Interviewer: The target is a CENP-V/GFA domain-containing protein: MATAHYHGSCQCGSVSFEVDADLDHTVICNCSRCKRLGSTLAFAPREKFTLLSGEDKLSEYLFNKHKIHHFFCSTCGIESFAYADGPDGTPMVAVNANCLDGVDPRALKSQAFDGAAA

The starting nanobody, numbered sequentially like the target, is: QVQLVESGGGPVEAGGSLRLSCAASGRSLSNYLLAWFRQAPGKEREFLSVLYWSGGTTSIADSVKGRFTMSRDPAKITVYLQMNGLKPEDTAVYYCAAGIWVLGYISYRASNYDDWGQGTQVTVSS

The two are predicted to dock like this:
């Protein structure tokens, strides 16, 4: 499956975005944050991500030596994306595929990543 | 799935050099880590080096720092391990592996790499 264009949102709809992402390359991570969220992550460069609404509804949580900026809706609590820099300094986004329109994350073939041991 | 084929192994005398190659195919390597591991008989796989494909950024294990260097050729979709100053203790099967970069992590654990080559034997004689 190639890169495709998706719309996504938190549960209540206040935070909405668009992203170009390749859902063949999704990840389920077991680090302390991700295991509690139950998120399915797809990664893209930040230039392929556009926040459409709800900037004033976002709360930020910094994780992993403040390298990862988790954003969740202050109204419904859903984390639909996170920011970090890639290994080469490129701004990156991780979107929660559970939040993408028209996508059933249970149908995705996700790779397991052992983030707890990192 | 990323398909990986290692080459360039073989016998070499102590103090010698070899360059291993790993040709990748099967899908785009955007957001992929490419890594070298080795496994000596009766031992667990040992992390040697990793390269982030998109940016070419590398990291190398302390045990081989100064002797081994990892690089890539984007046109050939290939990564290399240049091995200098080889010692008999470097004798092992050398593996290329591929995995997705995950937010905030560079992994040196074999279990975080989903795709593996068949390996290439390096034998260092005294």
């Amino acid at each position: 499956m190639a890169t495709a264009h998706y719309h996504g949102s938190c549960q209540c709809g206040s935070v909405s975005f668009e992203v170009d992402a390749d859902l063949d390359h999704t990840v389920i991570c077991n680090c302390s944050r991700c295991k509690r969220l139950g998120s399915t992550l797809a990664f893209a460069p930040r230039e392929k991500f556009t926040l459409l609404s709800g900037e004033d509804k976002l709360s930020e949580y910094l994780f992993n030596k403040h390298k990862i900026h988790h954003f969740f809706c202050s109204t419904c609590g859903i984390e639909s994306f996170a920011y970090a820099d890639g290994p080469d300094g490129t701004p990156m986004v991780a979107v929660n595929a559970n939040c993408l329109d028209g996508v059933d994350p249970r149908a995705l073939k996700s790779q397991a990543f052992d983030g707890a041991a990192a | 799935q990323v398909q990986l084929v290692e080459s360039g192994g073989g016998p070499v005398e102590a103090g010698g050099s070899l360059r291993l190659s790993c040709a990748a195919s099967g899908r785009s390597l955007s957001n992929y880590l490419l890594a070298w591991f080795r496994q000596a008989p009766g031992k667990e796989r040992e992390f040697l080096s990793v390269l982030y494909w998109s940016g070419g950024t590398t990291s190398i294990a302390d045990s081989v720092k100064g002797r081994f260097t990892m690089s890539r050729d984007p046109a050939k979709i290939t990564v290399y391990l240049q091995m200098n100053g080889l010692k008999p203790e470097d004798t092992a099967v050398y593996y290329c592996a591929a995995g997705i970069w995950v937010l905030g992590y560079i992994s040196y654990r074999a279990s975080n790499y989903d795709d593996w080559g068949q390996g290439t034997q390096v034998t260092v004689s005294s």

Designer: All structures and outcomes here are computed predictions, not measurements.

Interviewer: Is the nanobody likely to gain or lose affinity with phenylalanine in place of Ser30, in CDR1?

Designer: Likely to gain, so we keep it. The starting design has no reliable pose, whereas Phe30 rests against target Ala44, Pro45 and Met92. Its ring probably covers a nonpolar patch that small, polar serine cannot.

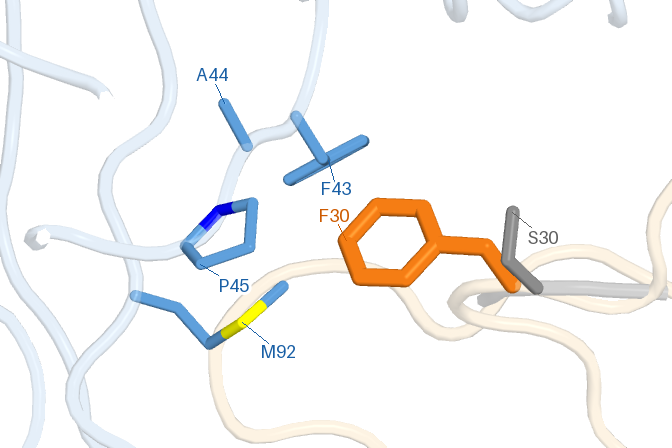
Phenylalanine (orange) in place of Ser30 (gray), with target Phe43, Ala44, Pro45 and Met92 (blue). The close-ups each come from a single predicted structure, whose polar contacts are dashed; the text goes by what most predictions agree on, which may be fewer bonds.

Interviewer: Any binding benefit from leucine in place of Arg27 and phenylalanine in place of Ser54?

Designer: No predicted benefit or harm, so neither stays. Position 27 loses its hydrogen bond to target His25, and position 54, in CDR2, stops grazing target Asp88. New contacts from the nanobody's Leu29 and Phe30 may compensate.

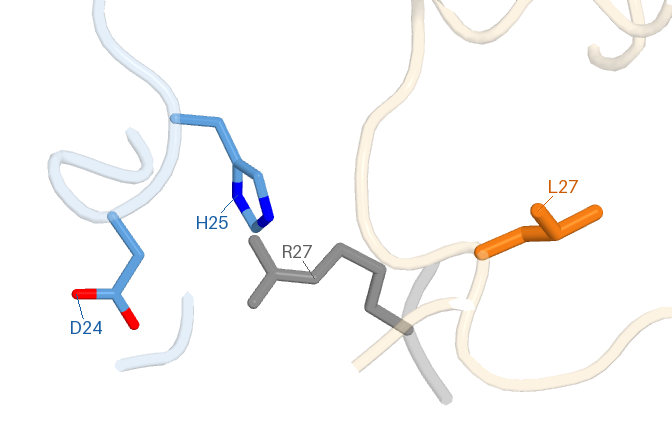
Leucine in place of Arg27, with target Asp24 and His25.

Interviewer: Against the best design so far, does tyrosine in place of Leu103, in CDR3, improve binding?

Designer: Yes, predicted binding improves greatly, and it carries forward. Leucine touches target Phe43, Ile68 and Ala94; tyrosine adds Leu41 and Ala84. The larger ring seems to fill this hydrophobic pocket better.

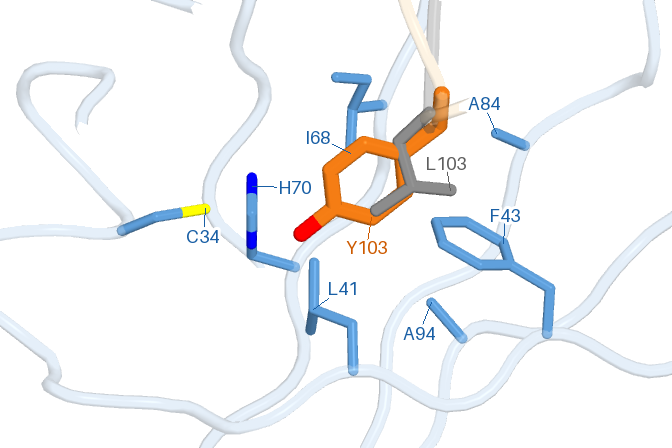
Tyrosine in place of Leu103, with target Leu41, Phe43, Ile68, Ala84 and Ala94.

Interviewer: Should affinity rise or fall with arginine in place of Tyr32 and glutamine in place of the nanobody's Asp114?

Designer: It likely rises, and both stay. Arg32 only brushes target His25, where tyrosine packed, while Gln114 touches target Gln111 as aspartate did. Elsewhere, Phe30 reaches target Phe43 and Ser54 hydrogen-bonds to target Asp88. Those additions may help, but neither mutation can be credited alone.

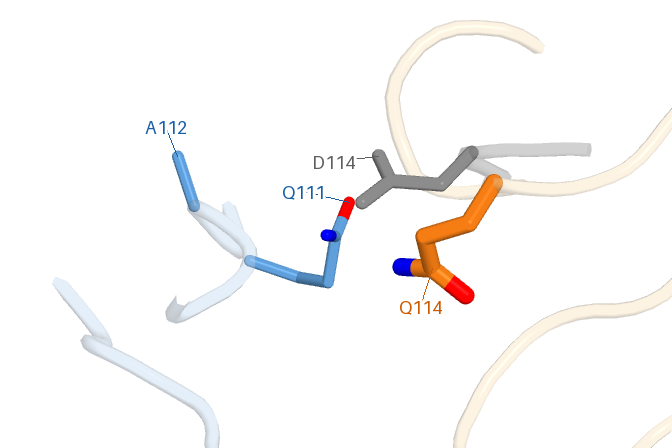
Glutamine in place of Asp114, with target Gln111 and Ala112.

Interviewer: Any benefit from leucine in place of Ser28?

Designer: None, it's a predicted liability. Serine skims target His25, but leucine finds no stable partner, and neighboring Arg27 loses its salt bridge to target Asp24. The added bulk may unsettle CDR1.

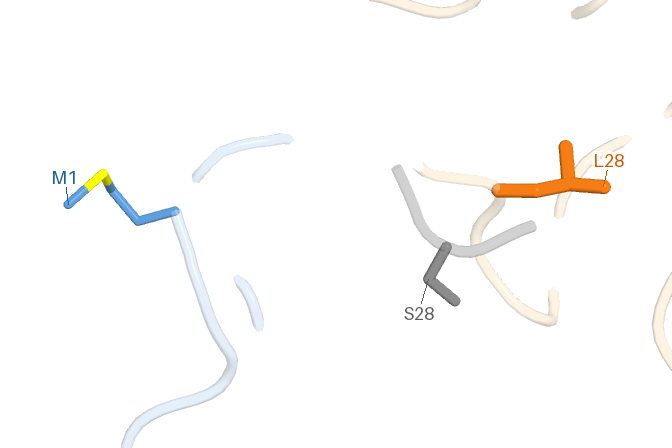
Leucine in place of Ser28, with target Met1.

Interviewer: Does leucine in place of Gly104 improve on the best design so far?

Designer: No, predicted binding declines sharply. Leucine touches target Asn64, Lys67 and Ile68, but glycine's backbone hydrogen bond to Asn64 disappears. A side chain probably keeps the loop from approaching as closely.

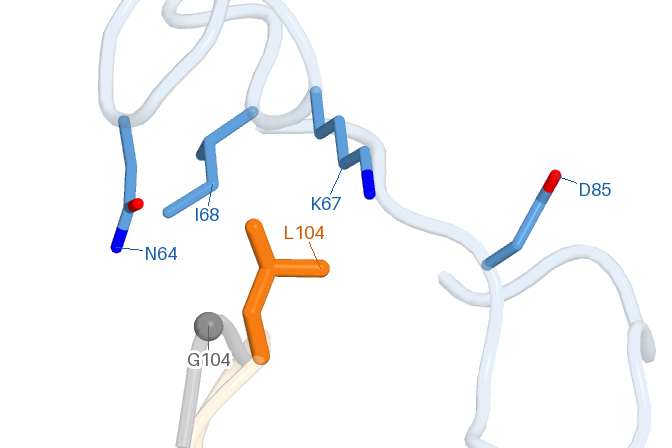
Leucine in place of Gly104, with target Asn64, Lys67 and Ile68.

Interviewer: What is the likely effect on affinity of lysine in place of Tyr103?

Designer: A large predicted loss. Tyrosine sits among five nonpolar target residues, whereas the lysine candidate has no dependable pose. Burying a charge in that pocket is probably too costly.

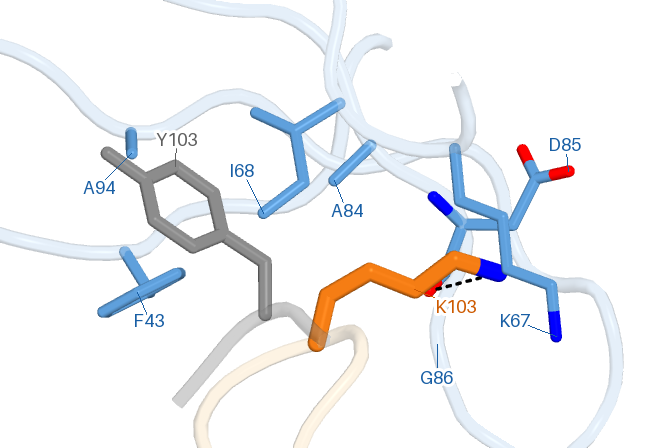
Lysine in place of Tyr103, with target Phe43, Ile68, Ala84 and Ala94.

Interviewer: Does binding benefit from isoleucine in place of Asn112, in CDR3?

Designer: No, it's a serious predicted liability. Asparagine lies against target Phe113 and Asp114, hydrogen-bonding to the latter's backbone. Isoleucine keeps only the Phe113 contact, and its hydrocarbon side chain cannot supply that bond.

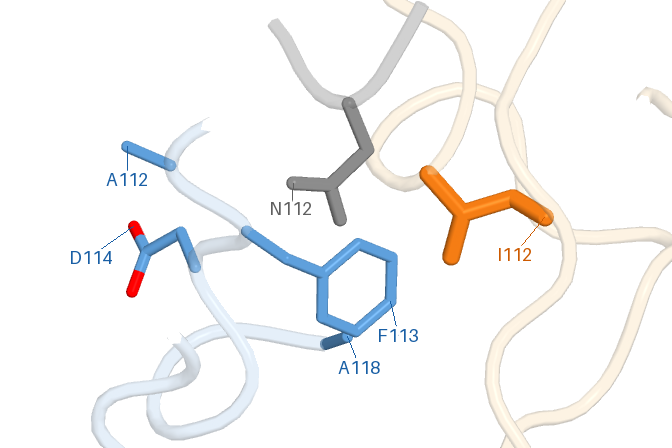
Isoleucine in place of Asn112, with target Phe113 and Asp114.

Interviewer: How does leucine in place of Tyr103 compare with the best design so far?

Designer: Predicted binding declines. This reversal gives up target Leu41 and Ala84, and Gly104 loses its bond to target Asn64. Leucine suits the pocket's chemistry, but apparently fits less well than the ring.

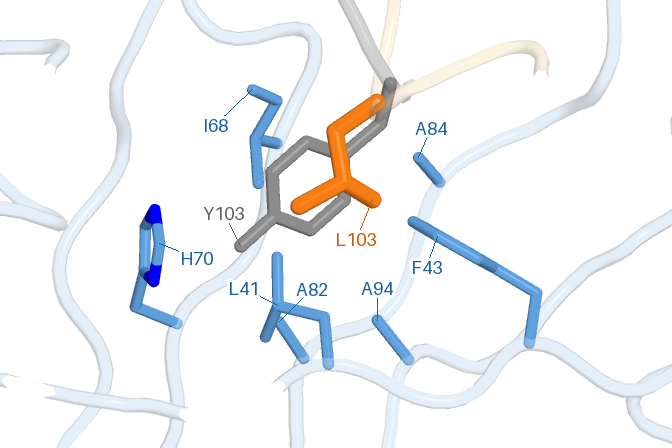
Leucine in place of Tyr103, with target Leu41, Phe43, Ile68 and Ala84.

Interviewer: Is affinity likely to go up or down with histidine in place of Phe30 and asparagine in place of Gln114?

Designer: Likely far down. Histidine retains target Pro45 but loses Phe43, Ala44 and Met92, while Asn114 adds a hydrogen bond to target Gln111. The more polar ring is the plausible cause, though the pairing leaves that unproven.

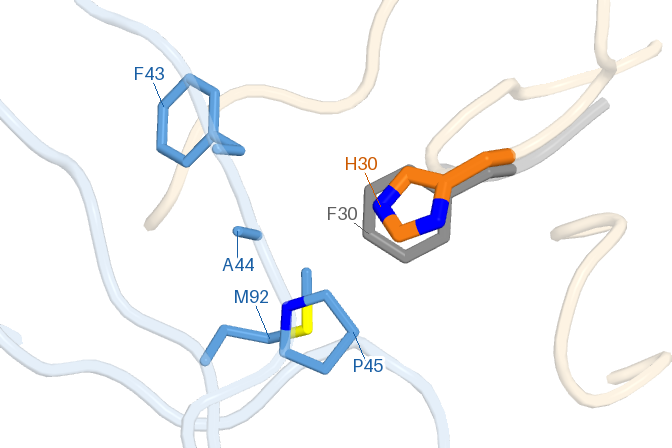
Histidine in place of Phe30, with target Phe43, Ala44, Pro45 and Met92.

Interviewer: Any advantage from phenylalanine in place of Ser28?

Designer: None, it's predicted to hurt. Serine's light touch on target His25 gives way to no lasting contact, and Phe30 slips off target Phe43 and Ala44. Again, bulk here seems to disturb useful neighbors.

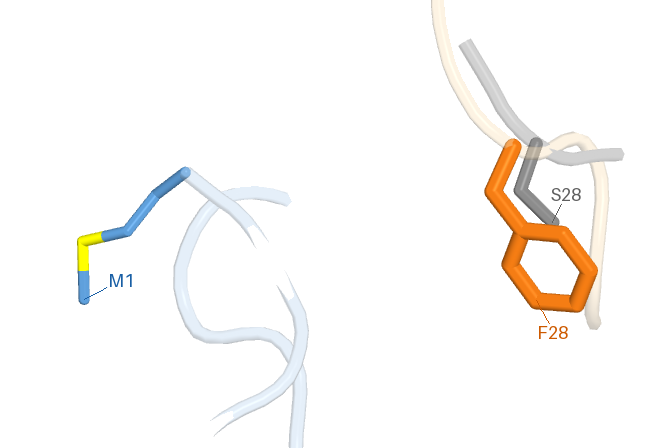
Phenylalanine in place of Ser28, with target Met1.

Interviewer: Do phenylalanine in place of Arg27 and isoleucine in place of Ser28 beat the best design so far?

Designer: No, predicted binding weakens. Neither new side chain settles on the target, and arginine's salt bridge to target Asp24 is gone. This polar edge seems to offer hydrophobic groups little, though the two effects can't be separated.

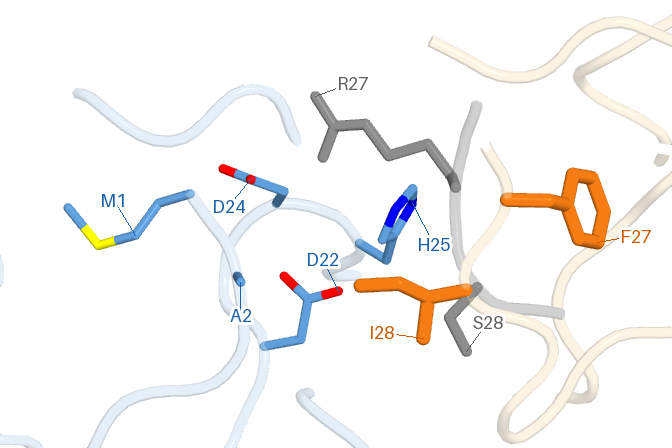
Phenylalanine in place of Arg27 and isoleucine in place of Ser28, with target Asp24 and His25.

Interviewer: Would alanine in place of Gly104 gain or lose affinity?

Designer: It likely loses a great deal. Alanine touches target Lys67, but the backbone bond to target Asn64 goes, and Tyr103 leaves target Ala84. Even a methyl group seems too much, perhaps because the loop needs glycine's small size or flexibility.

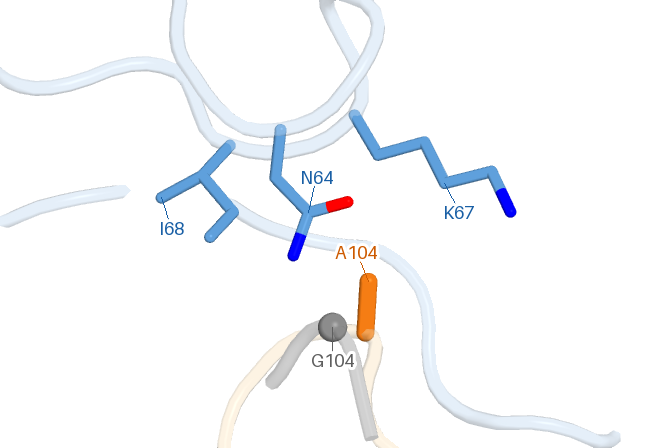
Alanine in place of Gly104, with target Asn64, Lys67 and Ile68.

Interviewer: Any binding benefit from phenylalanine in place of Gly56, in CDR2?

Designer: None, it's a predicted drawback. Glycine lies just within reach of target Pro87 and Asp88, but the ring finds no consistent contact. Ser54 also loses its bond to Asp88, suggesting that the loop shifts.

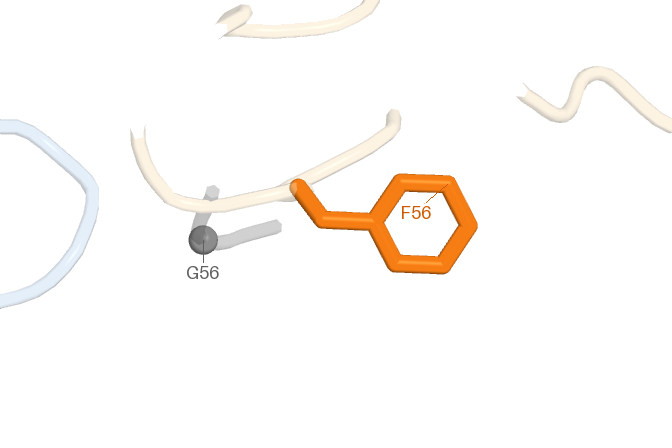
Phenylalanine in place of Gly56, with the old binder overlaid on the new pose and no target residue close enough to draw.

Interviewer: Is binding better than in the best design so far with asparagine in place of Ser54?

Designer: No, it's predicted to be worse. Serine hydrogen-bonds to target Asp88, while asparagine merely grazes Asp88 and Met92. Both are polar, but the short hydroxyl probably has the better geometry.

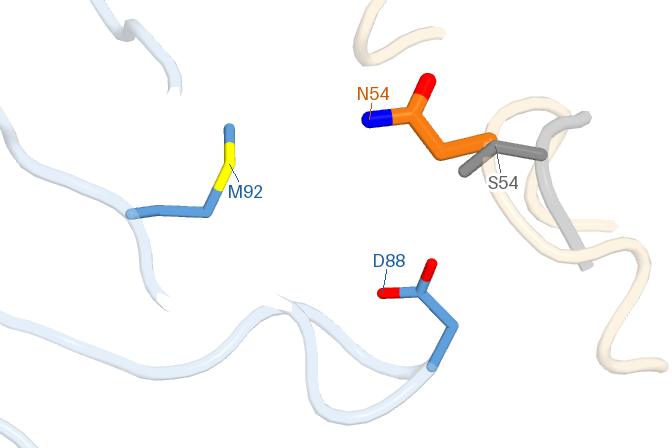
Asparagine in place of Ser54, with target Asp88 and Met92.

Interviewer: Which way should affinity move with proline in place of Asn112?

Designer: Steeply down, by prediction. Proline keeps target Phe113 and gains a backbone hydrogen bond to target Gln111, but loses the bond to the target's Asp114 backbone. Isoleucine loses it too, which suggests that asparagine's amide matters.

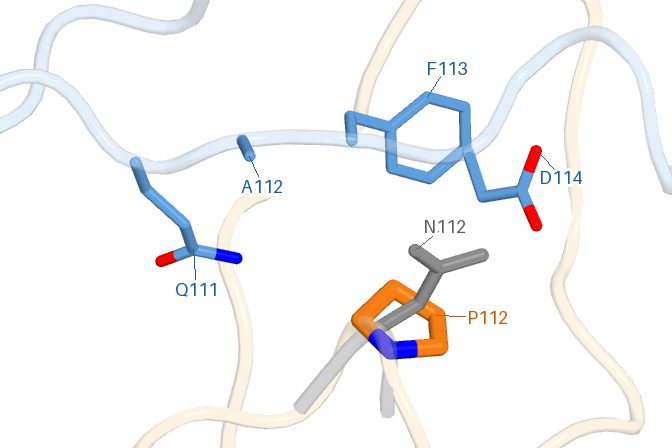
Proline in place of Asn112, with target Gln111, Phe113 and Asp114.

Interviewer: Anything to gain from glutamate in place of Phe30 and leucine in place of Tyr103?

Designer: No, they're a major predicted liability. Glutamate loses hold of the target's nonpolar patch, while leucine this time reaches the same pocket residues as tyrosine. Leucine alone costs less, so the charge at position 30 probably adds to the damage. It also shows that contacts alone don't fully explain tyrosine's advantage.

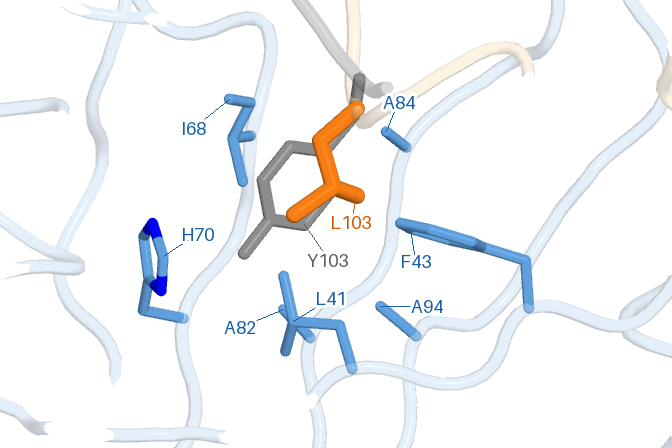
Leucine in place of Tyr103, with target Leu41, Phe43, Ile68, Ala84 and Ala94.

Interviewer: Compared with the best design so far, do leucine in place of Gly56 and glutamine in place of Tyr105 improve binding?

Designer: No, predicted binding falls sharply. Leu56 loses glycine's faint contact with target Pro87 and Asp88. Tyr105 lies against target Phe113, Gly115 and Ala118 and bonds to the Gly115 backbone; glutamine offers only a bond to the Ala118 backbone. Gly104's bond to target Asn64 also goes. Losing the ring plausibly matters, but either mutation could contribute.

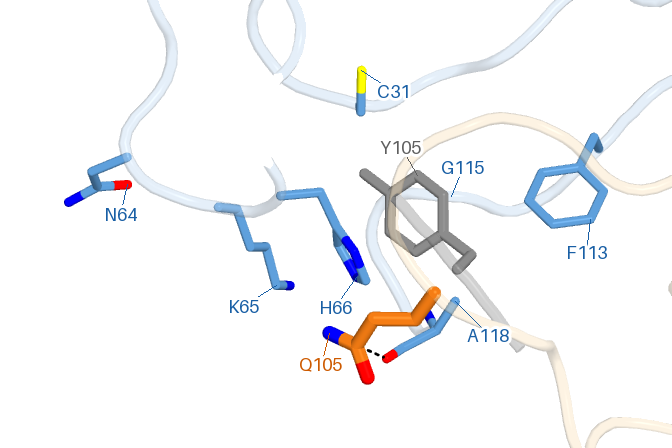
Glutamine in place of Tyr105, with target Phe113, Gly115 and Ala118.

Interviewer: Which candidate is best overall?

Designer: The one carrying Phe30, Arg32, Tyr103 and Gln114. It has a confidently modelled interface and is predicted to bind far better than the start: QVQLVESGGGPVEAGGSLRLSCAASGRSLFNRLLAWFRQAPGKEREFLSVLYWSGGTTSIADSVKGRFTMSRDPAKITVYLQMNGLKPEDTAVYYCAAGIWVYGYISYRASNYQDWGQGTQVTVSS

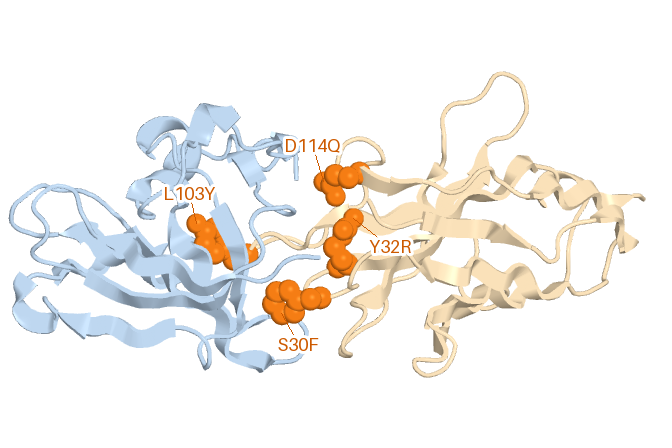
The final complex, with the target pale blue, the binder pale orange and the mutated side chains as orange spheres.

Interviewer: What does this target want from a binder?

Designer: The predictions favor two aromatic anchors: Tyr103 in the target pocket of Leu41, Phe43, Ile68, Ala84 and Ala94, and Phe30 on the patch of Phe43, Ala44, Pro45 and Met92. The nanobody's Ile100, Trp101, Val102 and Tyr105 extend that packing, although none is mutated on its own.

Around the anchors, they favor specific polar links: Gly104's backbone to target Asn64, Asn112 to the target's Asp114 backbone, Ser54 to target Asp88 and, less certainly, Arg27 to target Asp24.

They disfavor charge at either anchor, a side chain at position 104, nonpolar replacements for Asn112, and bulk at positions 28 and 56, where larger hydrophobic groups find nothing to rest on.